Biochemist: How does a nanobody grip a surface where aromatic rings and small nonpolar patches lie among acidic side chains that are costly to bury? That is the problem posed by this acyl carrier protein from Actinomycetes.

The target is: MNQTQQPSPSRTDGTDGPAGGHPAGGRPTAGAVTGWVLAFLAELLDVSPDEIDPATPLDELGVDSATVLVMCAGLAAEFGIPVRPRDVLDHFTADAVGEHLSAPLPAGV

The starting nanobody is: QLQLVESGGGLVQAGGSMRLSCAASRNTYPSLVGWHRQAPGKQRELVAKILAGFTRYADSVKGRFTISRDNTKNTVYLQMNSLKVEDTAVYYCAAYTFREERWYWGQGTQVTVSS

Structural biologist: All the structures and binding effects here are computed, not measured. Numbering is sequential along each chain, with no antibody scheme. Each mutant is built on and compared with the parent, the best design so far.

Biochemist: What does Phe54Ile do in the binder's CDR2?

Structural biologist: Phe54 lies against target Phe40, Glu43 and Leu44. Predicted binding is stronger with isoleucine, and this becomes the parent. Ile54 has the same neighbours, while binder Arg56 loses its salt bridge to target Glu43 and gains a hydrogen bond to the Leu44 backbone. The smaller side chain may let the loop settle better.

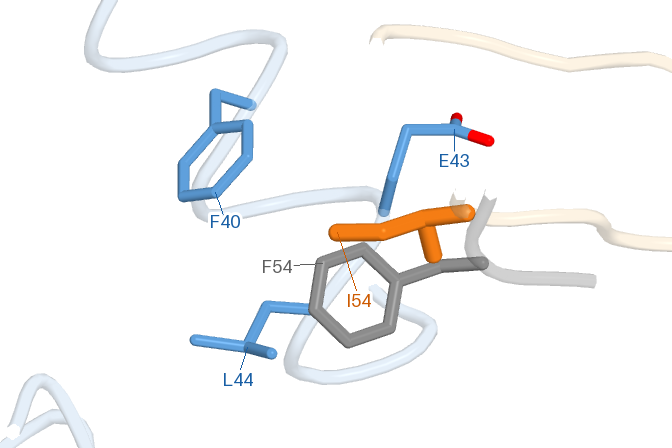
Phe54Ile beside target Phe40, Glu43 and Leu44, with the old side chain gray, the new one orange and target residues blue. Here and below, any dashes link polar atoms that lie close in one sampled model; the text follows the consensus of the predictions, so the two can differ.

Biochemist: And Arg99Ala, in CDR3?

Structural biologist: Arg99 hydrogen-bonds to the backbones of target Gly26 and Phe79, rests against Phe79, and bonds to Glu78 through its own backbone. The change is predicted to be beneficial and is kept. Alanine retains the Glu78 bond and nestles against Glu78 and Phe79, so arginine's extra bonds perhaps do not repay the cost of ordering a long side chain.

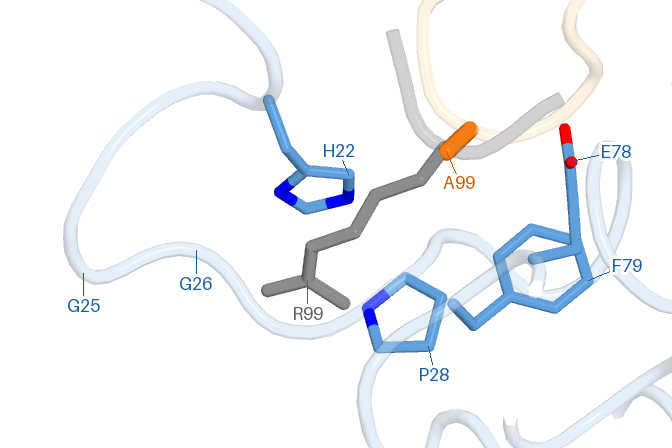
Arg99Ala with target Gly26, Glu78 and Phe79.

Biochemist: What about Pro30Tyr, Arg56Tyr and Ala99Leu, one in each CDR?

Structural biologist: Pro30 touches target Gly74, Ala77 and Glu78, with a backbone bond to Trp36. Arg56 bonds to the target backbone at Glu43 and Leu44 and pairs with Asp46, while Ala99 meets Glu78 and Phe79. Predicted binding is much weaker, so the parent stays. Tyr56 only grazes the target, Leu99 loses the Glu78 bond, and Tyr30 exchanges Glu78 for Ala73. The lost polar bonds are a plausible cause, though no change is isolated.

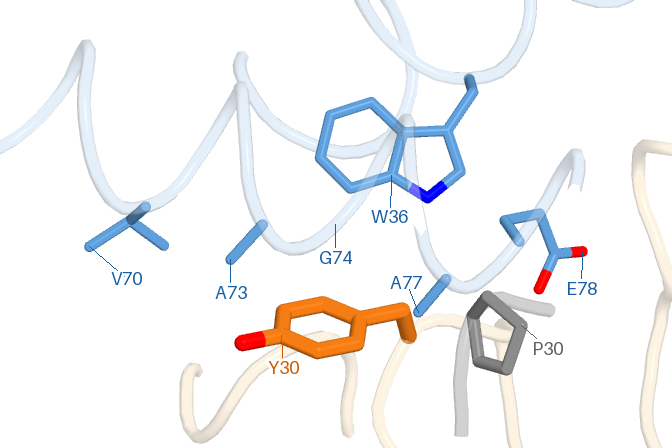
Pro30Tyr with target Trp36, Ala73, Gly74, Ala77 and Glu78.

Biochemist: How does Glu100Ser in CDR3 fare?

Structural biologist: Glu100 touches Gly21 in a target loop. Serine is predicted to weaken binding and is dropped. It makes no lasting contact and may be too short, although so small a loss explains little.

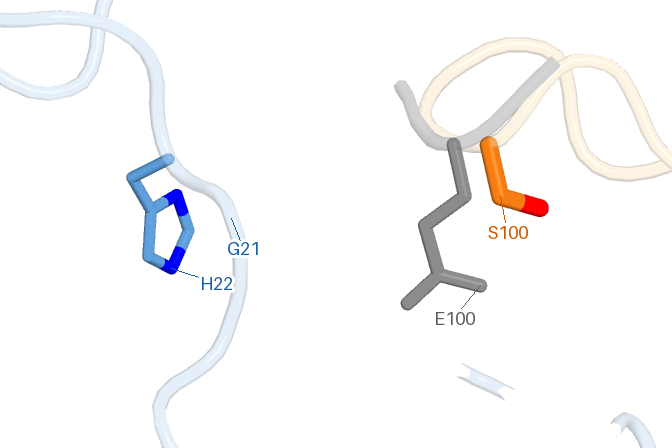
Glu100Ser with target Gly21 and His22.

Biochemist: Suppose Pro30Tyr and Arg56Tyr come with Ala99 left alone?

Structural biologist: Again Pro30 starts against target Gly74, Ala77 and Glu78, and Arg56 holds Glu43, Leu44 and Asp46. The pair is predicted to be strongly deleterious and is discarded, so the damage does not require Leu99. Tyr56 touches Asp46 and bonds to Glu43 through its backbone, but cannot replace arginine's salt bridge. That loss, the bulk of Tyr30, or both could be responsible.

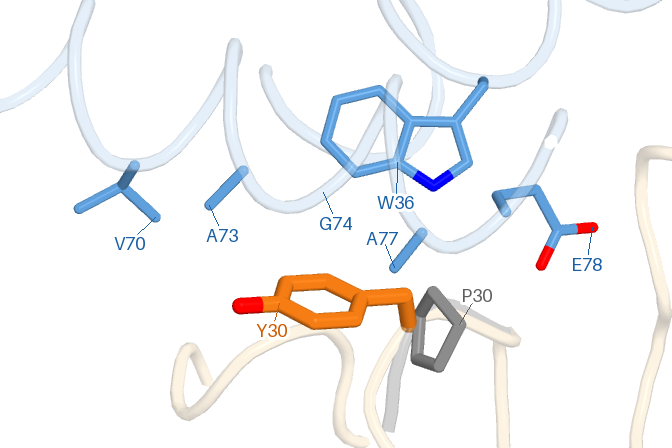
Pro30Tyr near target Trp36, Gly74, Ala77 and Glu78.

Biochemist: What of Lys49Tyr in CDR2, with Thr97Arg and Trp103His in CDR3?

Structural biologist: Lys49 forms a salt bridge with target Glu43, Thr97 brushes Glu78, and Trp103 has no regular partner. This mutant's predicted binding is far weaker, and the parent stands. Tyr49 touches Glu43 without balancing its charge, and the other two add nothing. Binder Pro30 and Arg56 also lose hydrogen bonds, suggesting a disturbance across the interface.

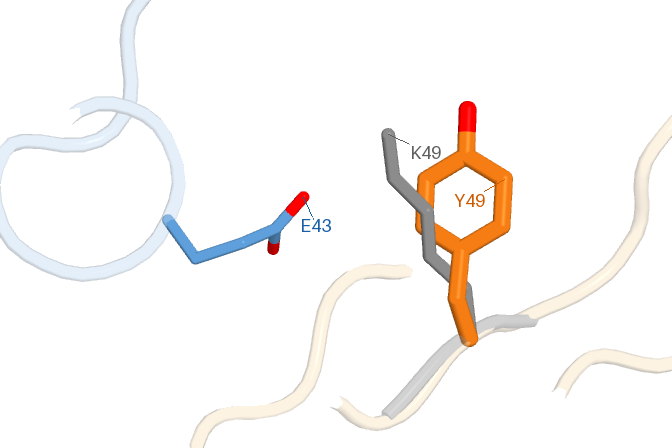
Lys49Tyr beside target Glu43, with the old binder overlaid on the new pose.

Biochemist: And Pro30Gly and Ser31His in CDR1, plus Leu51Phe in CDR2?

Structural biologist: Pro30 sits on the target helix bearing Glu78, to which Ser31 hydrogen-bonds. Leu51 covers target Trp36, Ala39, Phe40 and Glu43. Together the changes are predicted to strengthen binding, and all carry forward. Gly30 keeps only the Trp36 bond, His31 bonds to Glu78 through both side chain and backbone, and Phe51 covers the same patch. Binder Tyr29 now lies across target Ala73, Gly74 and Ala77. CDR1 may fit better without proline, but the credit belongs to the set.

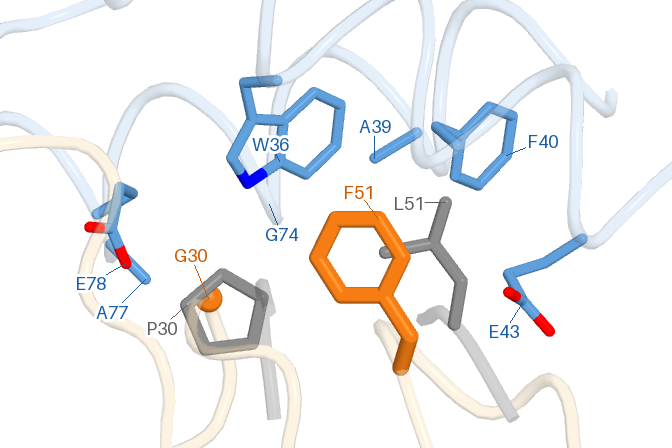
Leu51Phe and Pro30Gly with target Trp36, Phe40, Ala77 and Glu78.

Biochemist: What happens with Phe51Leu and Gly53Val in CDR2?

Structural biologist: Phe51 occupies the patch around target Trp36 and Phe40, while Gly53 has no consistent contact. Predicted binding is stronger, making this the parent. Leu51 keeps the ring's partners and Val53 reaches target Val70, though binder Ala52 eases off Phe40. The added hydrophobic contact may help, but its effect cannot be separated from the return to leucine.

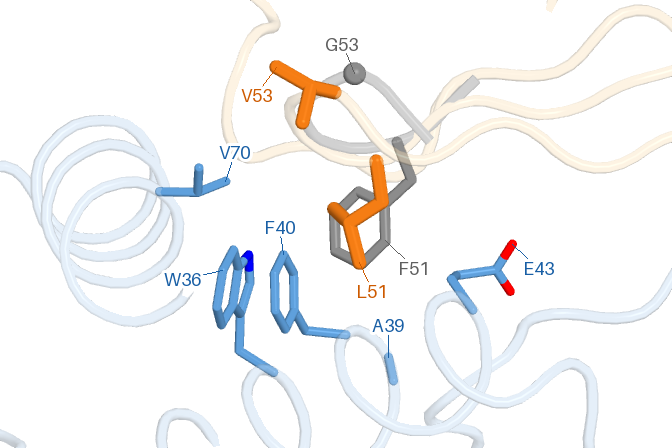
Phe51Leu and Gly53Val with target Trp36, Phe40 and Val70.

Biochemist: What does Tyr96His do in CDR3?

Structural biologist: Tyr96 leans on target Pro9. The change is predicted to be neutral and is not kept. Histidine loses that contact, which suggests it is worth little.

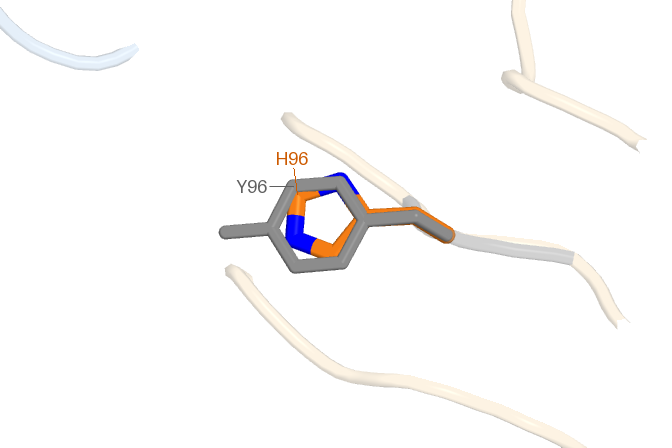
Tyr96His, with the old binder overlaid on the new pose and no target residue near enough to draw.

Biochemist: And Trp103Ser?

Structural biologist: In this parent Trp103 skims target Gln6. Predicted binding is about the same, so tryptophan stays. Serine just brushes Pro7, and the position seems peripheral.

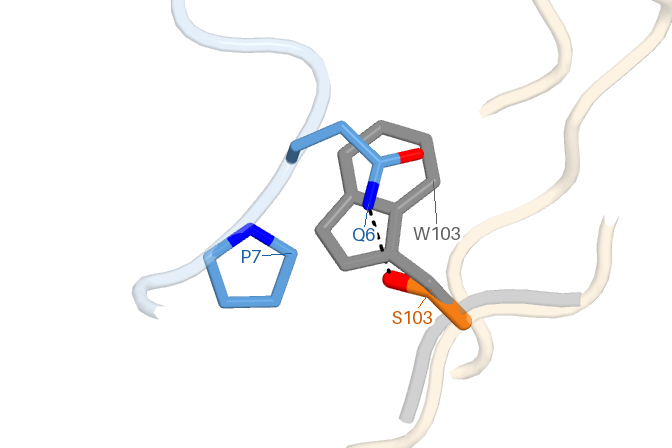
Trp103Ser near target Gln6 and Pro7, with the old binder overlaid on the new pose.

Biochemist: What if Tyr29Phe and His31Ser accompany Trp103Ser?

Structural biologist: Tyr29 covers target Ala73, Gly74 and Ala77, His31 bonds to Glu78, and Trp103 lies near Gln6. The combination is predicted to be neutral, leaving the parent in place. Ser103 has no stable contact, while Phe29 and Ser31 reproduce their predecessors' interactions. Holding Glu78 apparently does not require histidine.

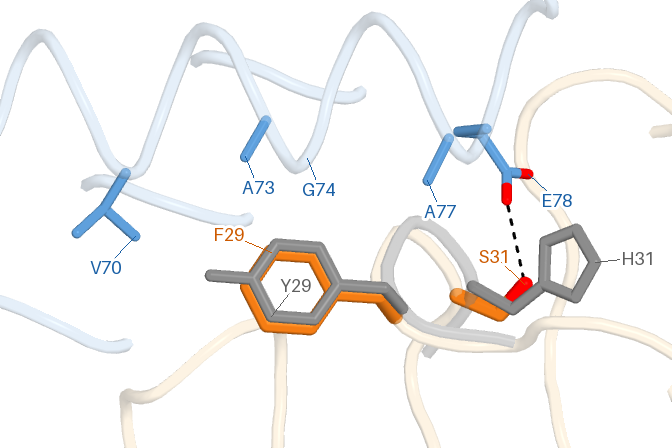
Tyr29Phe and His31Ser with target Ala73, Gly74, Ala77 and Glu78.

Biochemist: And Tyr29Phe alone?

Structural biologist: The tyrosine spans those same small helix residues. Removing its hydroxyl leaves predicted binding essentially unchanged, and Tyr29 remains. Phenylalanine covers the same surface, so the ring probably does the work.

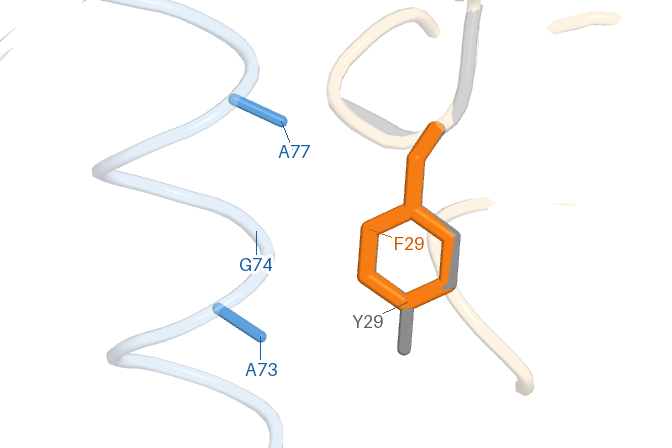
Tyr29Phe with target Ala73, Gly74 and Ala77, the old binder overlaid on the new pose.

Biochemist: How about Tyr29Ala, His31Tyr and Arg56Phe?

Structural biologist: Tyr29 covers that helix, His31 holds target Glu78, and Arg56 engages Glu43, Leu44 and Asp46. These changes are predicted to weaken binding greatly, and none is kept. Ala29 and Phe56 hardly reach the target, and Tyr31 touches Glu78 without bonding. Any of these losses could matter, and gains elsewhere, including a bond from binder Thr97 to Glu78, seem not to compensate.

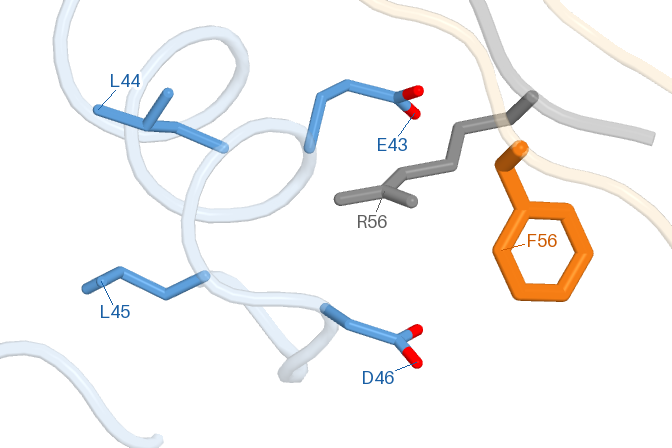
Arg56Phe with target Glu43, Leu44 and Asp46.

Biochemist: What does Phe98Tyr do in CDR3?

Structural biologist: Phe98 sits among target Gly35, Trp36, Ala39 and Glu78, its backbone bonded to Glu78. The predicted effect is neutral, and the parent is retained. Tyrosine preserves all this and also touches Phe79, so the hydroxyl appears tolerated but unnecessary.

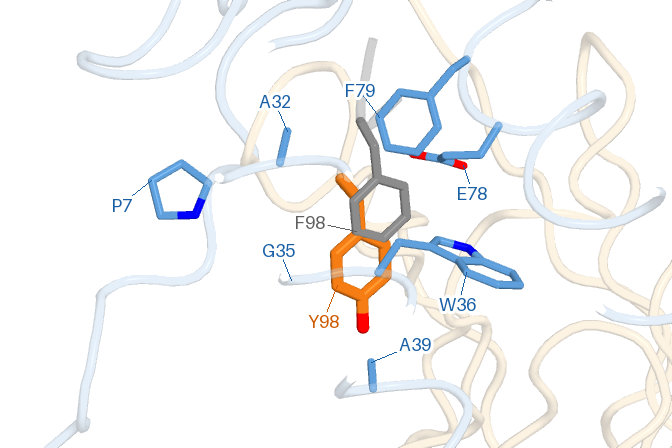
Phe98Tyr among target Gly35, Trp36, Ala39, Glu78 and Phe79.

Biochemist: And Glu101Tyr, in the same loop?

Structural biologist: Glu101 has only glancing contact with target Pro18 and His22. Predicted binding is similar, so the change is not adopted. Tyr101 rests on target Ala32 and bonds to its backbone; the contacts do not explain why this brings no gain.

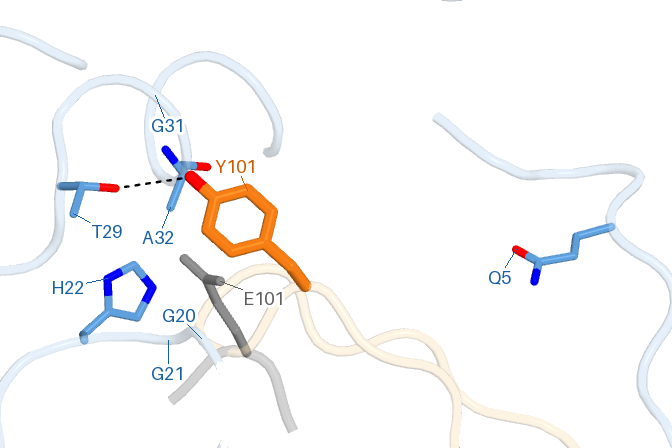
Glu101Tyr with target His22, Thr29 and Ala32.

Biochemist: What about Leu51Tyr and Ala52Ile in CDR2, with Ala99Met?

Structural biologist: Leu51 covers the patch around target Trp36, Ala52 grazes Phe40 and Val70, and Ala99 meets Glu78 and Phe79. The mutant is predicted to be highly deleterious and is set aside. Yet Tyr51 hydrogen-bonds to Trp36, Ile52 meets Trp36, Phe40, Val70 and Gly74, and Met99 reaches target Pro28. Binder Val53 loses Val70. Crowding or burial of the hydroxyl might outweigh the gains, but the contacts alone do not settle it.

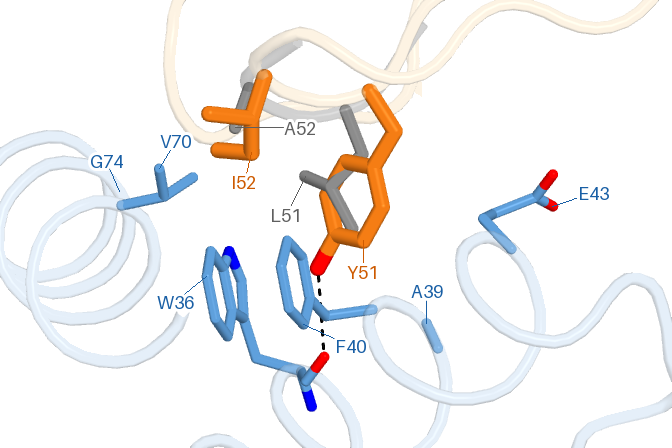
Leu51Tyr and Ala52Ile with target Trp36, Phe40, Val70 and Gly74.

Biochemist: Which design is best overall?

Structural biologist: The one carrying Pro30Gly, Ser31His, Gly53Val, Phe54Ile and Arg99Ala. Its predicted binding is far stronger than the starting nanobody's, and its interface is modelled with confidence.

Its sequence is: QLQLVESGGGLVQAGGSMRLSCAASRNTYGHLVGWHRQAPGKQRELVAKILAVITRYADSVKGRFTISRDNTKNTVYLQMNSLKVEDTAVYYCAAYTFAEERWYWGQGTQVTVSS

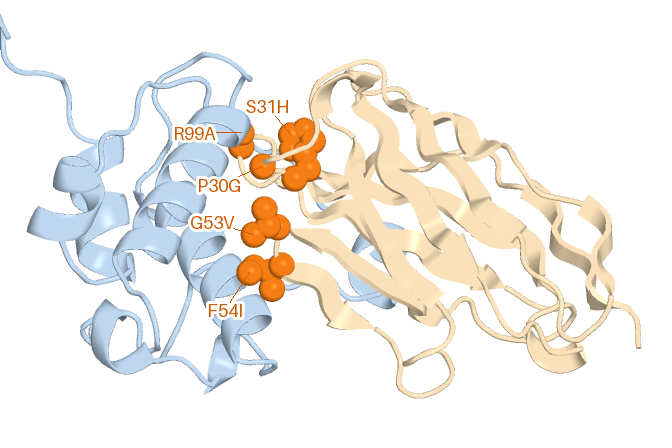
The final complex, with the target pale blue, the binder pale orange and side chains that differ from the start as orange spheres.

Biochemist: So what does this target want from a binder?

Structural biologist: The predictions favor nonpolar cover for its helices and polar partners for its acids. The cover comes from a ring at binder position 29 over target Ala73, Gly74 and Ala77, another at 98 beside Trp36, and aliphatic side chains at 51, 53 and 54 around Phe40 and Val70. Binder Lys49 and Arg56 supply positive charge for target Glu43 and Asp46. Target Glu78 takes hydrogen bonds from histidine or serine at binder position 31 and from the backbone at 31, 98 and 99.

They also favor small residues at binder positions 30 and 99, and glutamate over serine at 100. They disfavor combinations that put aromatics in place of Lys49 or Arg56, or add bulk at 30, 52 or 99, though the individual contributions there are unresolved. Extra contacts alone do not ensure stronger predicted binding.